# Shaping a minibinder against cytochrome c6

A cysteine sits amid the target site, on a short helical stretch with loops bearing valine, methionine and proline nearby. The target is cytochrome c6 from Synechococcus elongatus, a photosynthetic electron carrier, and the binder is a helical protein of 73 residues.

Target sequence: ADLANGAKVFSGNCAACHMGGGNVVMANKTLKKEALEQFGMYSEDAIIYQVQHGKNAMPAFAGRLTDEQIQDVAAYVLDQAAKGWAG

Starting binder: SQFDWLYIAFMKIKTDKDFIKAFREVKKRFPKMSKKEKRELKEFAKELAKLPGLNNLQILFVEVLLGFIDDNQ

The predicted pose of the binder on its target:
């Protein structure tokens, strides 16, 4: 996976709700490692599926991001979660 | 109208910070709304989606807002 491309995709499509690994809509359901683990989302496949299909207020991106973009942003999210969203 | 605050915030959305600020305003007011007001908010959000010339953050905002309302009715 291309982490640099994942960061670009995140900045352009995800940061409005998920800036800094947070969640403006559901404050407890963040992208931080502990939250991802709590909600069964600390895996590349789980993140890919949710980005593809959406969930609740999160819209589906399958029709507007390519499969490669979705794979790269999922990897970016996991990399950042492992680093505490420190860069 | 009763949703002028949302219209003003929505039309200002240019950056991620604008988006976040606007959505926080929704979250502050939503618990205080009656069932009727929440239905009216949903209809107002649908009308925002029909406005011409929306930028990508405004489009995303309405999508997220409609989903939020559906989750919390």
């Amino acid at each position: 996976a291309d982490l640099a491309n994942g960061a670009k995709v995140f900045s352009g499509n995800c940061a409005a709700c998920h800036m800094g690994g947070g969640n403006v809509v559901m404050a407890n359901k963040t992208l931080k490692k502990e939250a991802l683990e709590q909600f069964g989302m600390y895996s590349e496949d789980a993140i890919i599926y949710q980005v593809q299909h959406g969930k609740n207020a999160m819209p589906a991106f399958a029709g507007r991001l390519t499969d490669e973009q979705i794979q790269d942003v999922a990897a970016y999210v996991l990399d950042q979660a492992a680093k505490g969203w420190a860069g | 109208s009763q949703f002028d605050w949302l219209y003003i915030a929505f039309m200002k959305i240019k950056t991620d910070k604008d988006f976040i600020k606007a959505f926080r305003e929704v979250k502050k007011r939503f618990p205080k709304m009656s069932k009727k007001e929440k239905r009216e908010l949903k209809e107002f959000a649908k009308e925002l989606a029909k406005l011409p010339g929306l930028n990508n953050l405004q489009i995303l905002f309405v999508e997220v807002l409609l989903g939020f309302i559906d989750d919390n009715q």

All structures and outcomes here are computed predictions, and none has been confirmed by experiment.

That cysteine, target C17, is touched by F19 from binder helix 2 and V64 from binder helix 4. Helix 2 also covers target A15, A16, M19, V24 and V25, while helix 4 reaches target N56, A57, P59 and R64. Each variant is built on and compared with the current lead, initially the starting binder.

## Helix 2 and the surface around target C17

D16P is predicted to be a wash. The binder's aspartate, in helix 2, rests against target A15, A16 and M19. Proline keeps only A15, but neighboring binder K17 picks up M19, which may offset the loss. The current lead stays.

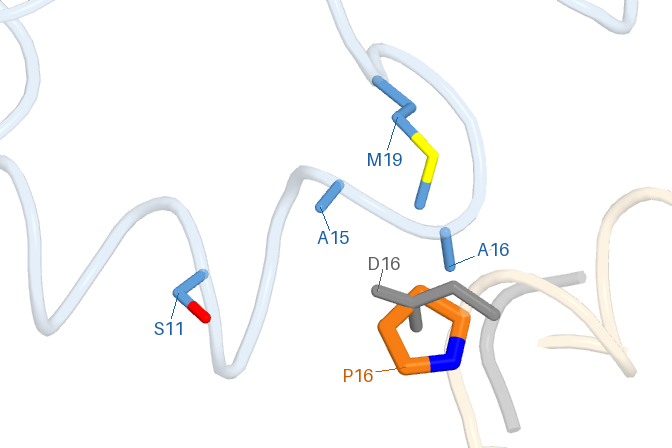
D16P near target S11, A15, A16 and M19, with the old side chain gray, the new one orange and target residues blue. Here and below, any dashes link polar atoms that lie close in one sampled model; only those that persist from model to model count as bonds in the text.

Variant F23I/V64L is expected to bind far more loosely than the current lead. Binder F23 had lain against target V24 and V25, and binder V64 against target C17, but now the binder cannot be placed reliably. Both replacements are hydrophobic, so shape probably matters, although neither can be blamed individually. The pair is dropped.

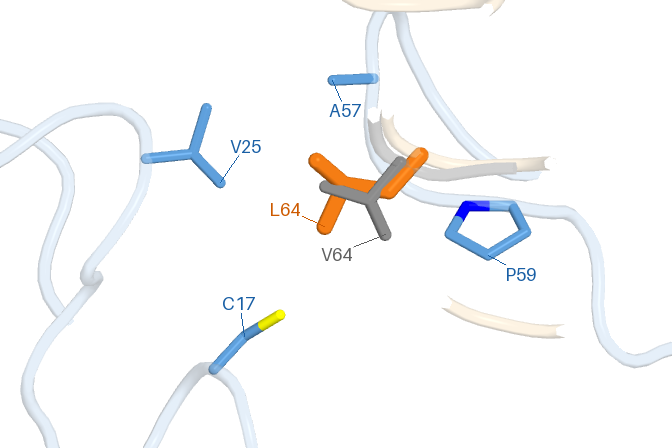
V64L with target C17, V25, A57 and P59.

The modelled grip of D4G/I20K neither tightens nor loosens. Binder position 4, in helix 1, has no lasting contact in either form. In helix 2, position 20 trades target M19 for V24, while contacts lapse between binder F23 and target V24, binder K27 and target V25, and binder V64 and target C17. These packing losses do not explain the even result. Neither replacement is kept.

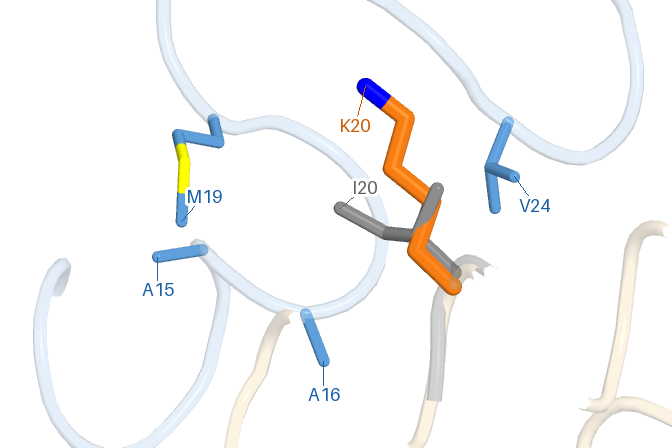
I20K with target A15, A16, M19 and V24.

With V64F present, the binder's hold is predicted to loosen sharply. The valine's contact with target C17 gives way to a complex with no dependable arrangement. Both variants that enlarge this side chain fare badly, suggesting a space with little room beyond valine, which stays.

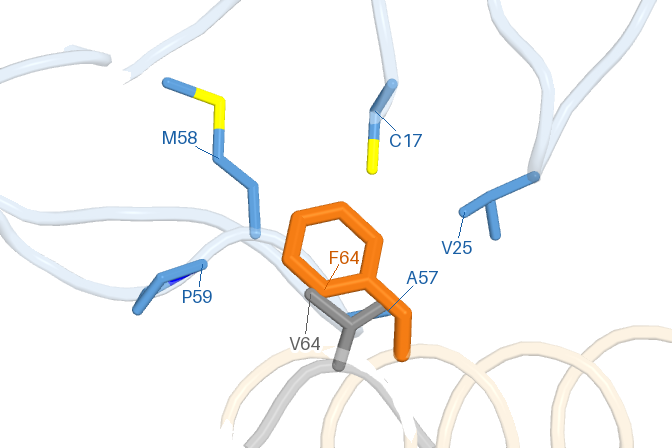
V64F with target C17, V25, A57, M58 and P59.

D16L brings a large predicted impairment and is discarded. Where aspartate met target A15, A16 and M19, leucine yields no trustworthy binding geometry. Losing the charge is an unlikely cause, since proline was tolerated. A bulky, branched hydrocarbon may simply fit this spot poorly.

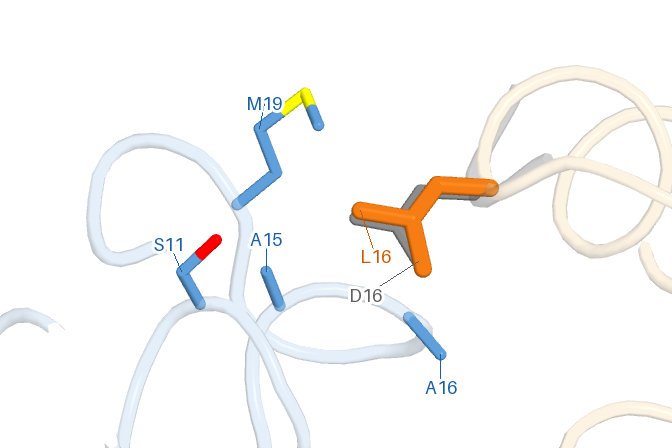
D16L with target S11, A15, A16 and M19.

Variant D16N/I20Y is expected to bind more tightly than the current lead. Binder N16 still touches target A15 and A16, gives up M19, and adds a hydrogen bond to the backbone of target S11. Binder Y20 retains isoleucine's contact with target M19 and extends to V24. Unlike charged aspartate, asparagine has a side chain that can donate to a backbone carbonyl, a plausible advantage, though this pairing cannot apportion credit. Both replacements enter the current lead.

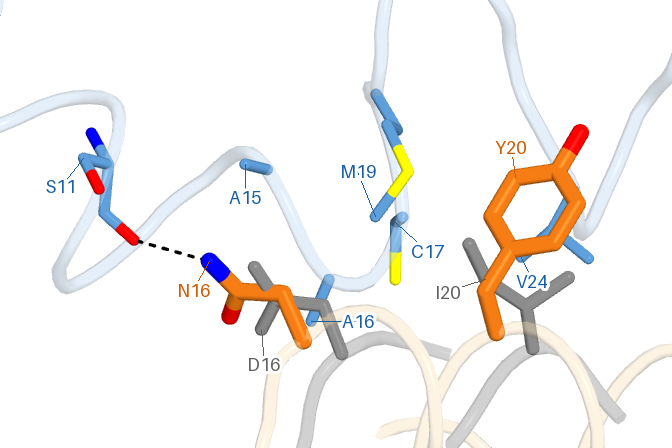
D16N/I20Y with target S11, A15, A16, C17, M19 and V24.

## Helix 4 and the target's loops

The computed grip of the N56Y variant tightens. Binder N56, in helix 4 and distinct from target N56, had no consistent partner on the target. Tyrosine hydrogen-bonds to target N13 and lies against N13 and R64, so its longer reach and polar-tipped ring probably extend the interface. Nearby, binder L60 shifts from target P59 to F61, and binder V64 gains target P59. This variant becomes the current lead.

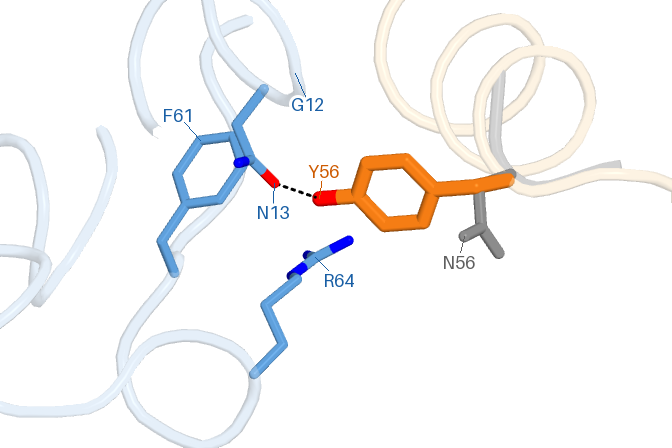
N56Y with target G12, N13, F61 and R64.

With K27L in place, the binder's predicted hold stays about the same. This helix 2 lysine had hydrogen-bonded to the loop backbone at target V24 and V25, whereas leucine simply leans on V24. Binder Y20 also loses target M19. Compensation may come from binder E63, F68 and D71, which gain contacts with target P59, V25 and N56, respectively. The current lead keeps lysine.

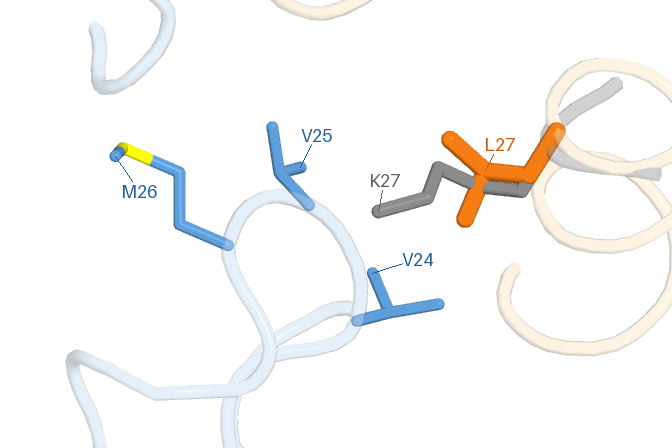
K27L with target V24, V25 and M26.

G67I is a severe impairment to modelled binding. The helix 4 glycine only grazes target A57, and isoleucine makes fuller contact. However, binder Y56, L60 and V64 lose target R64, F61 and C17, respectively, even as binder E63 gains target P59. The added bulk may wedge the helix out of position. Glycine is retained.

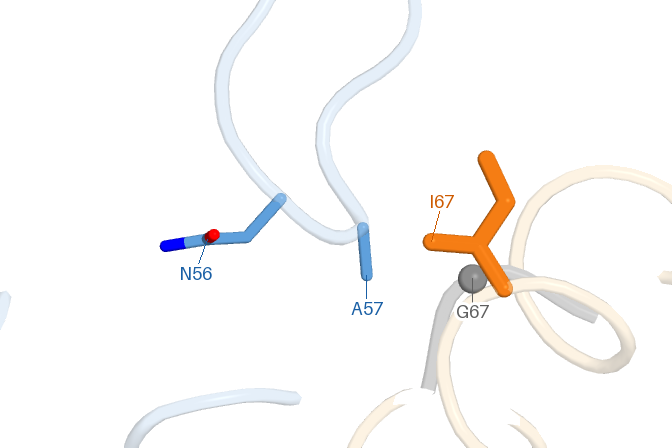
G67I with target N56 and A57.

## The target's short helix and the adjoining valine loop

Variant Y20A/Y56K is expected to bind on par with the current lead. Binder A20 gives up tyrosine's packing against target M19 and V24, only brushing A16 and V24. Binder K56 hydrogen-bonds to target N13 and the G12 backbone but lacks the ring's packing against N13 and R64. Elsewhere, binder N16 adds a hydrogen bond to the target A16 backbone, binder K17 meets target M19, and binder L60 leaves target F61 to replace binder V64 at target P59. An even result can mean either neutral replacements or opposing ones. The current lead is unchanged.

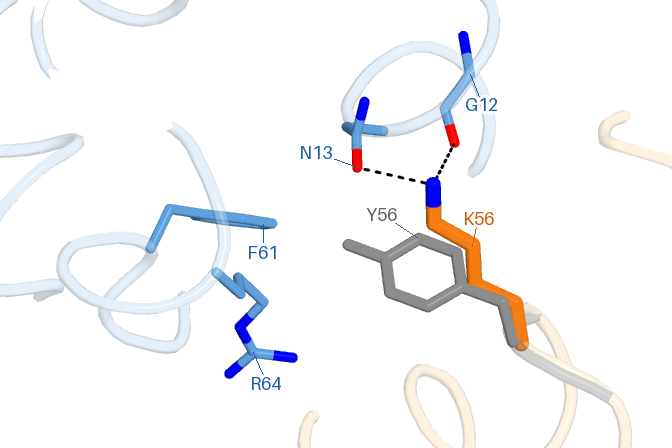
Y56K with target G12, N13, F61 and R64.

The predicted grip of N16P/F23M loosens greatly. Proline stays against target A15 and A16 but cannot supply the hydrogen bond to S11. Methionine meets target V24 and V25, as phenylalanine did, and binder K17, L60 and E63 even gain contacts. The contacts alone do not explain so large a drop, and the pair is set aside.

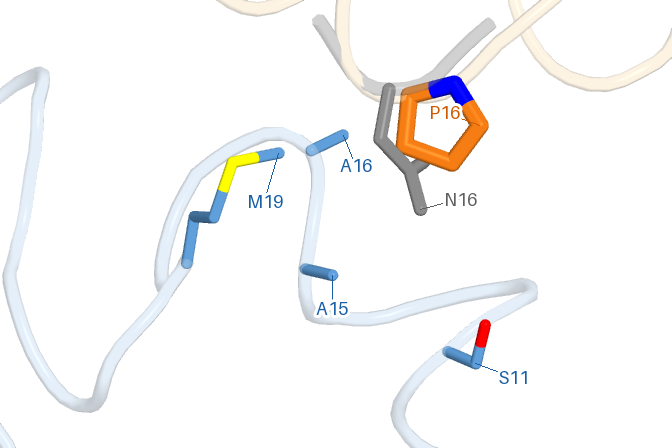
N16P with target S11, A15, A16 and M19.

With Y20A alone, the binder's hold is predicted to tighten. Alanine merely skims target A16 and V24, where tyrosine pressed against M19 and V24, so added packing is not the reason. Perhaps a small side chain lets helix 2 settle more comfortably. The result also implies that Y56K cancelled this benefit in the earlier pair. Y20A joins the current lead.

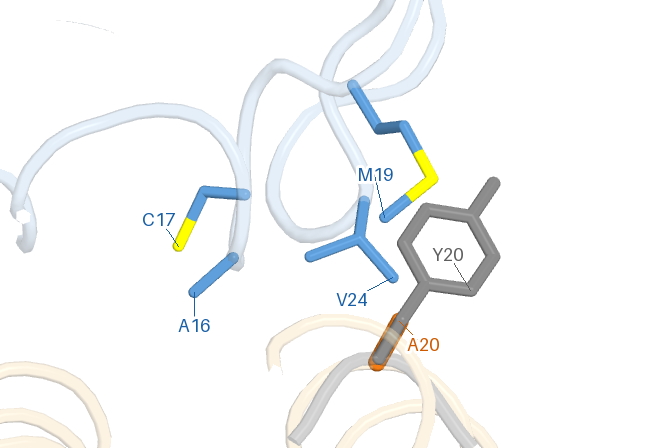
Y20A with target A16, C17, M19 and V24.

N16P by itself is a predicted impairment and is not kept. In the current lead, binder N16 hydrogen-bonds to the backbone of target S11 and A16, while proline preserves only the packing against A15 and A16. Proline could stand in for the original aspartate, plausibly because there were no such bonds to lose. The larger drop for N16P/F23M suggests that F23M carried its own cost, although those variants also differ at position 20.

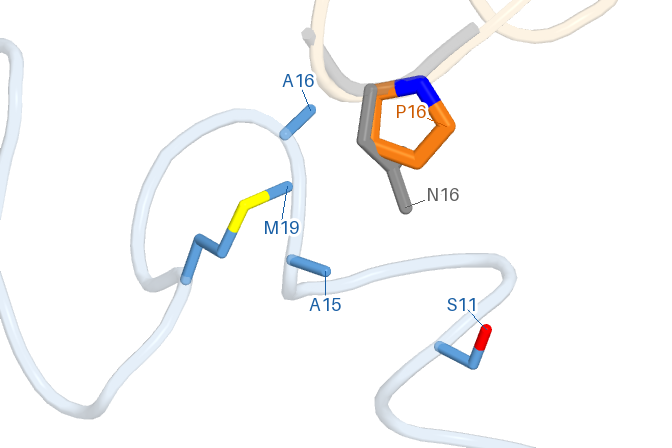
N16P with target S11, A15, A16 and M19.

Variant F19M/K27V is expected to bind much more loosely than the current lead. At binder position 19, methionine keeps target A16 but loses C17. At position 27, valine hardly reaches target V24 and V25 and forfeits lysine's hydrogen bonds. Other contacts rearrange: binder F23 moves from target V24 to C17, binder V64 moves from target C17 to A57, and binder Y56 stops packing against target N13. The tolerance of K27L casts suspicion on F19M, but valine is shorter than leucine and less suited to a helix, so either replacement could be responsible. Neither is adopted.

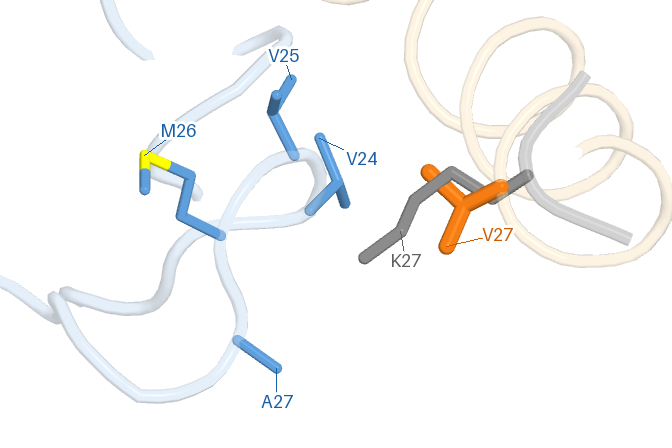
K27V with target V24, V25, M26 and A27.

## The interface as a whole

The best design carries D16N/I20A/N56Y relative to the start. It is predicted to bind far better than the starting binder, and its interface is modelled with confidence.

Final binder: SQFDWLYIAFMKIKTNKDFAKAFREVKKRFPKMSKKEKRELKEFAKELAKLPGLNYLQILFVEVLLGFIDDNQ

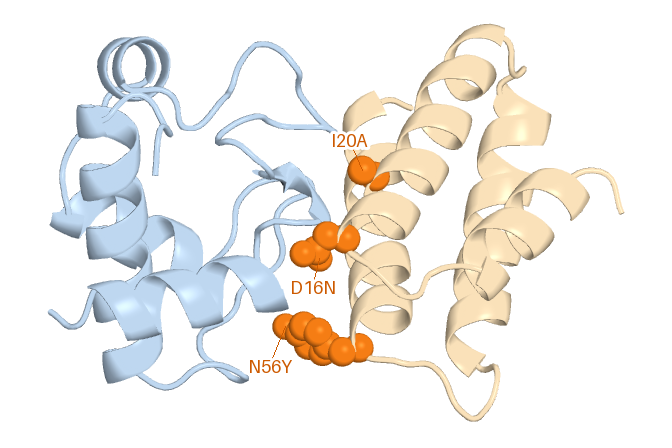
The final complex, with the target pale blue, the binder pale orange and the D16N/I20A/N56Y side chains as orange spheres.

The predictions favor a closely fitted hydrophobic center, with binder F19 and V64 against target C17 and binder F23 against target V24 and V25. The case for those aromatic rings rests on paired replacements only. Around this center, they favor asparagine at binder position 16 to bond with the target backbone, tyrosine at 56 to span target N13 and R64, and a small alanine at 20.

Binder position 27 accepts lysine or leucine. Binder L60 against target F61, the salt bridge from binder E63 to target R64, and hydrogen bonds from binder D71 to target N56 and A57 complete the modelled interface, though these positions remain untested. The predictions argue against extra bulk at binder positions 64 and 67, leucine or proline in place of N16, and assuming that a side chain which touches more of the target will hold it better.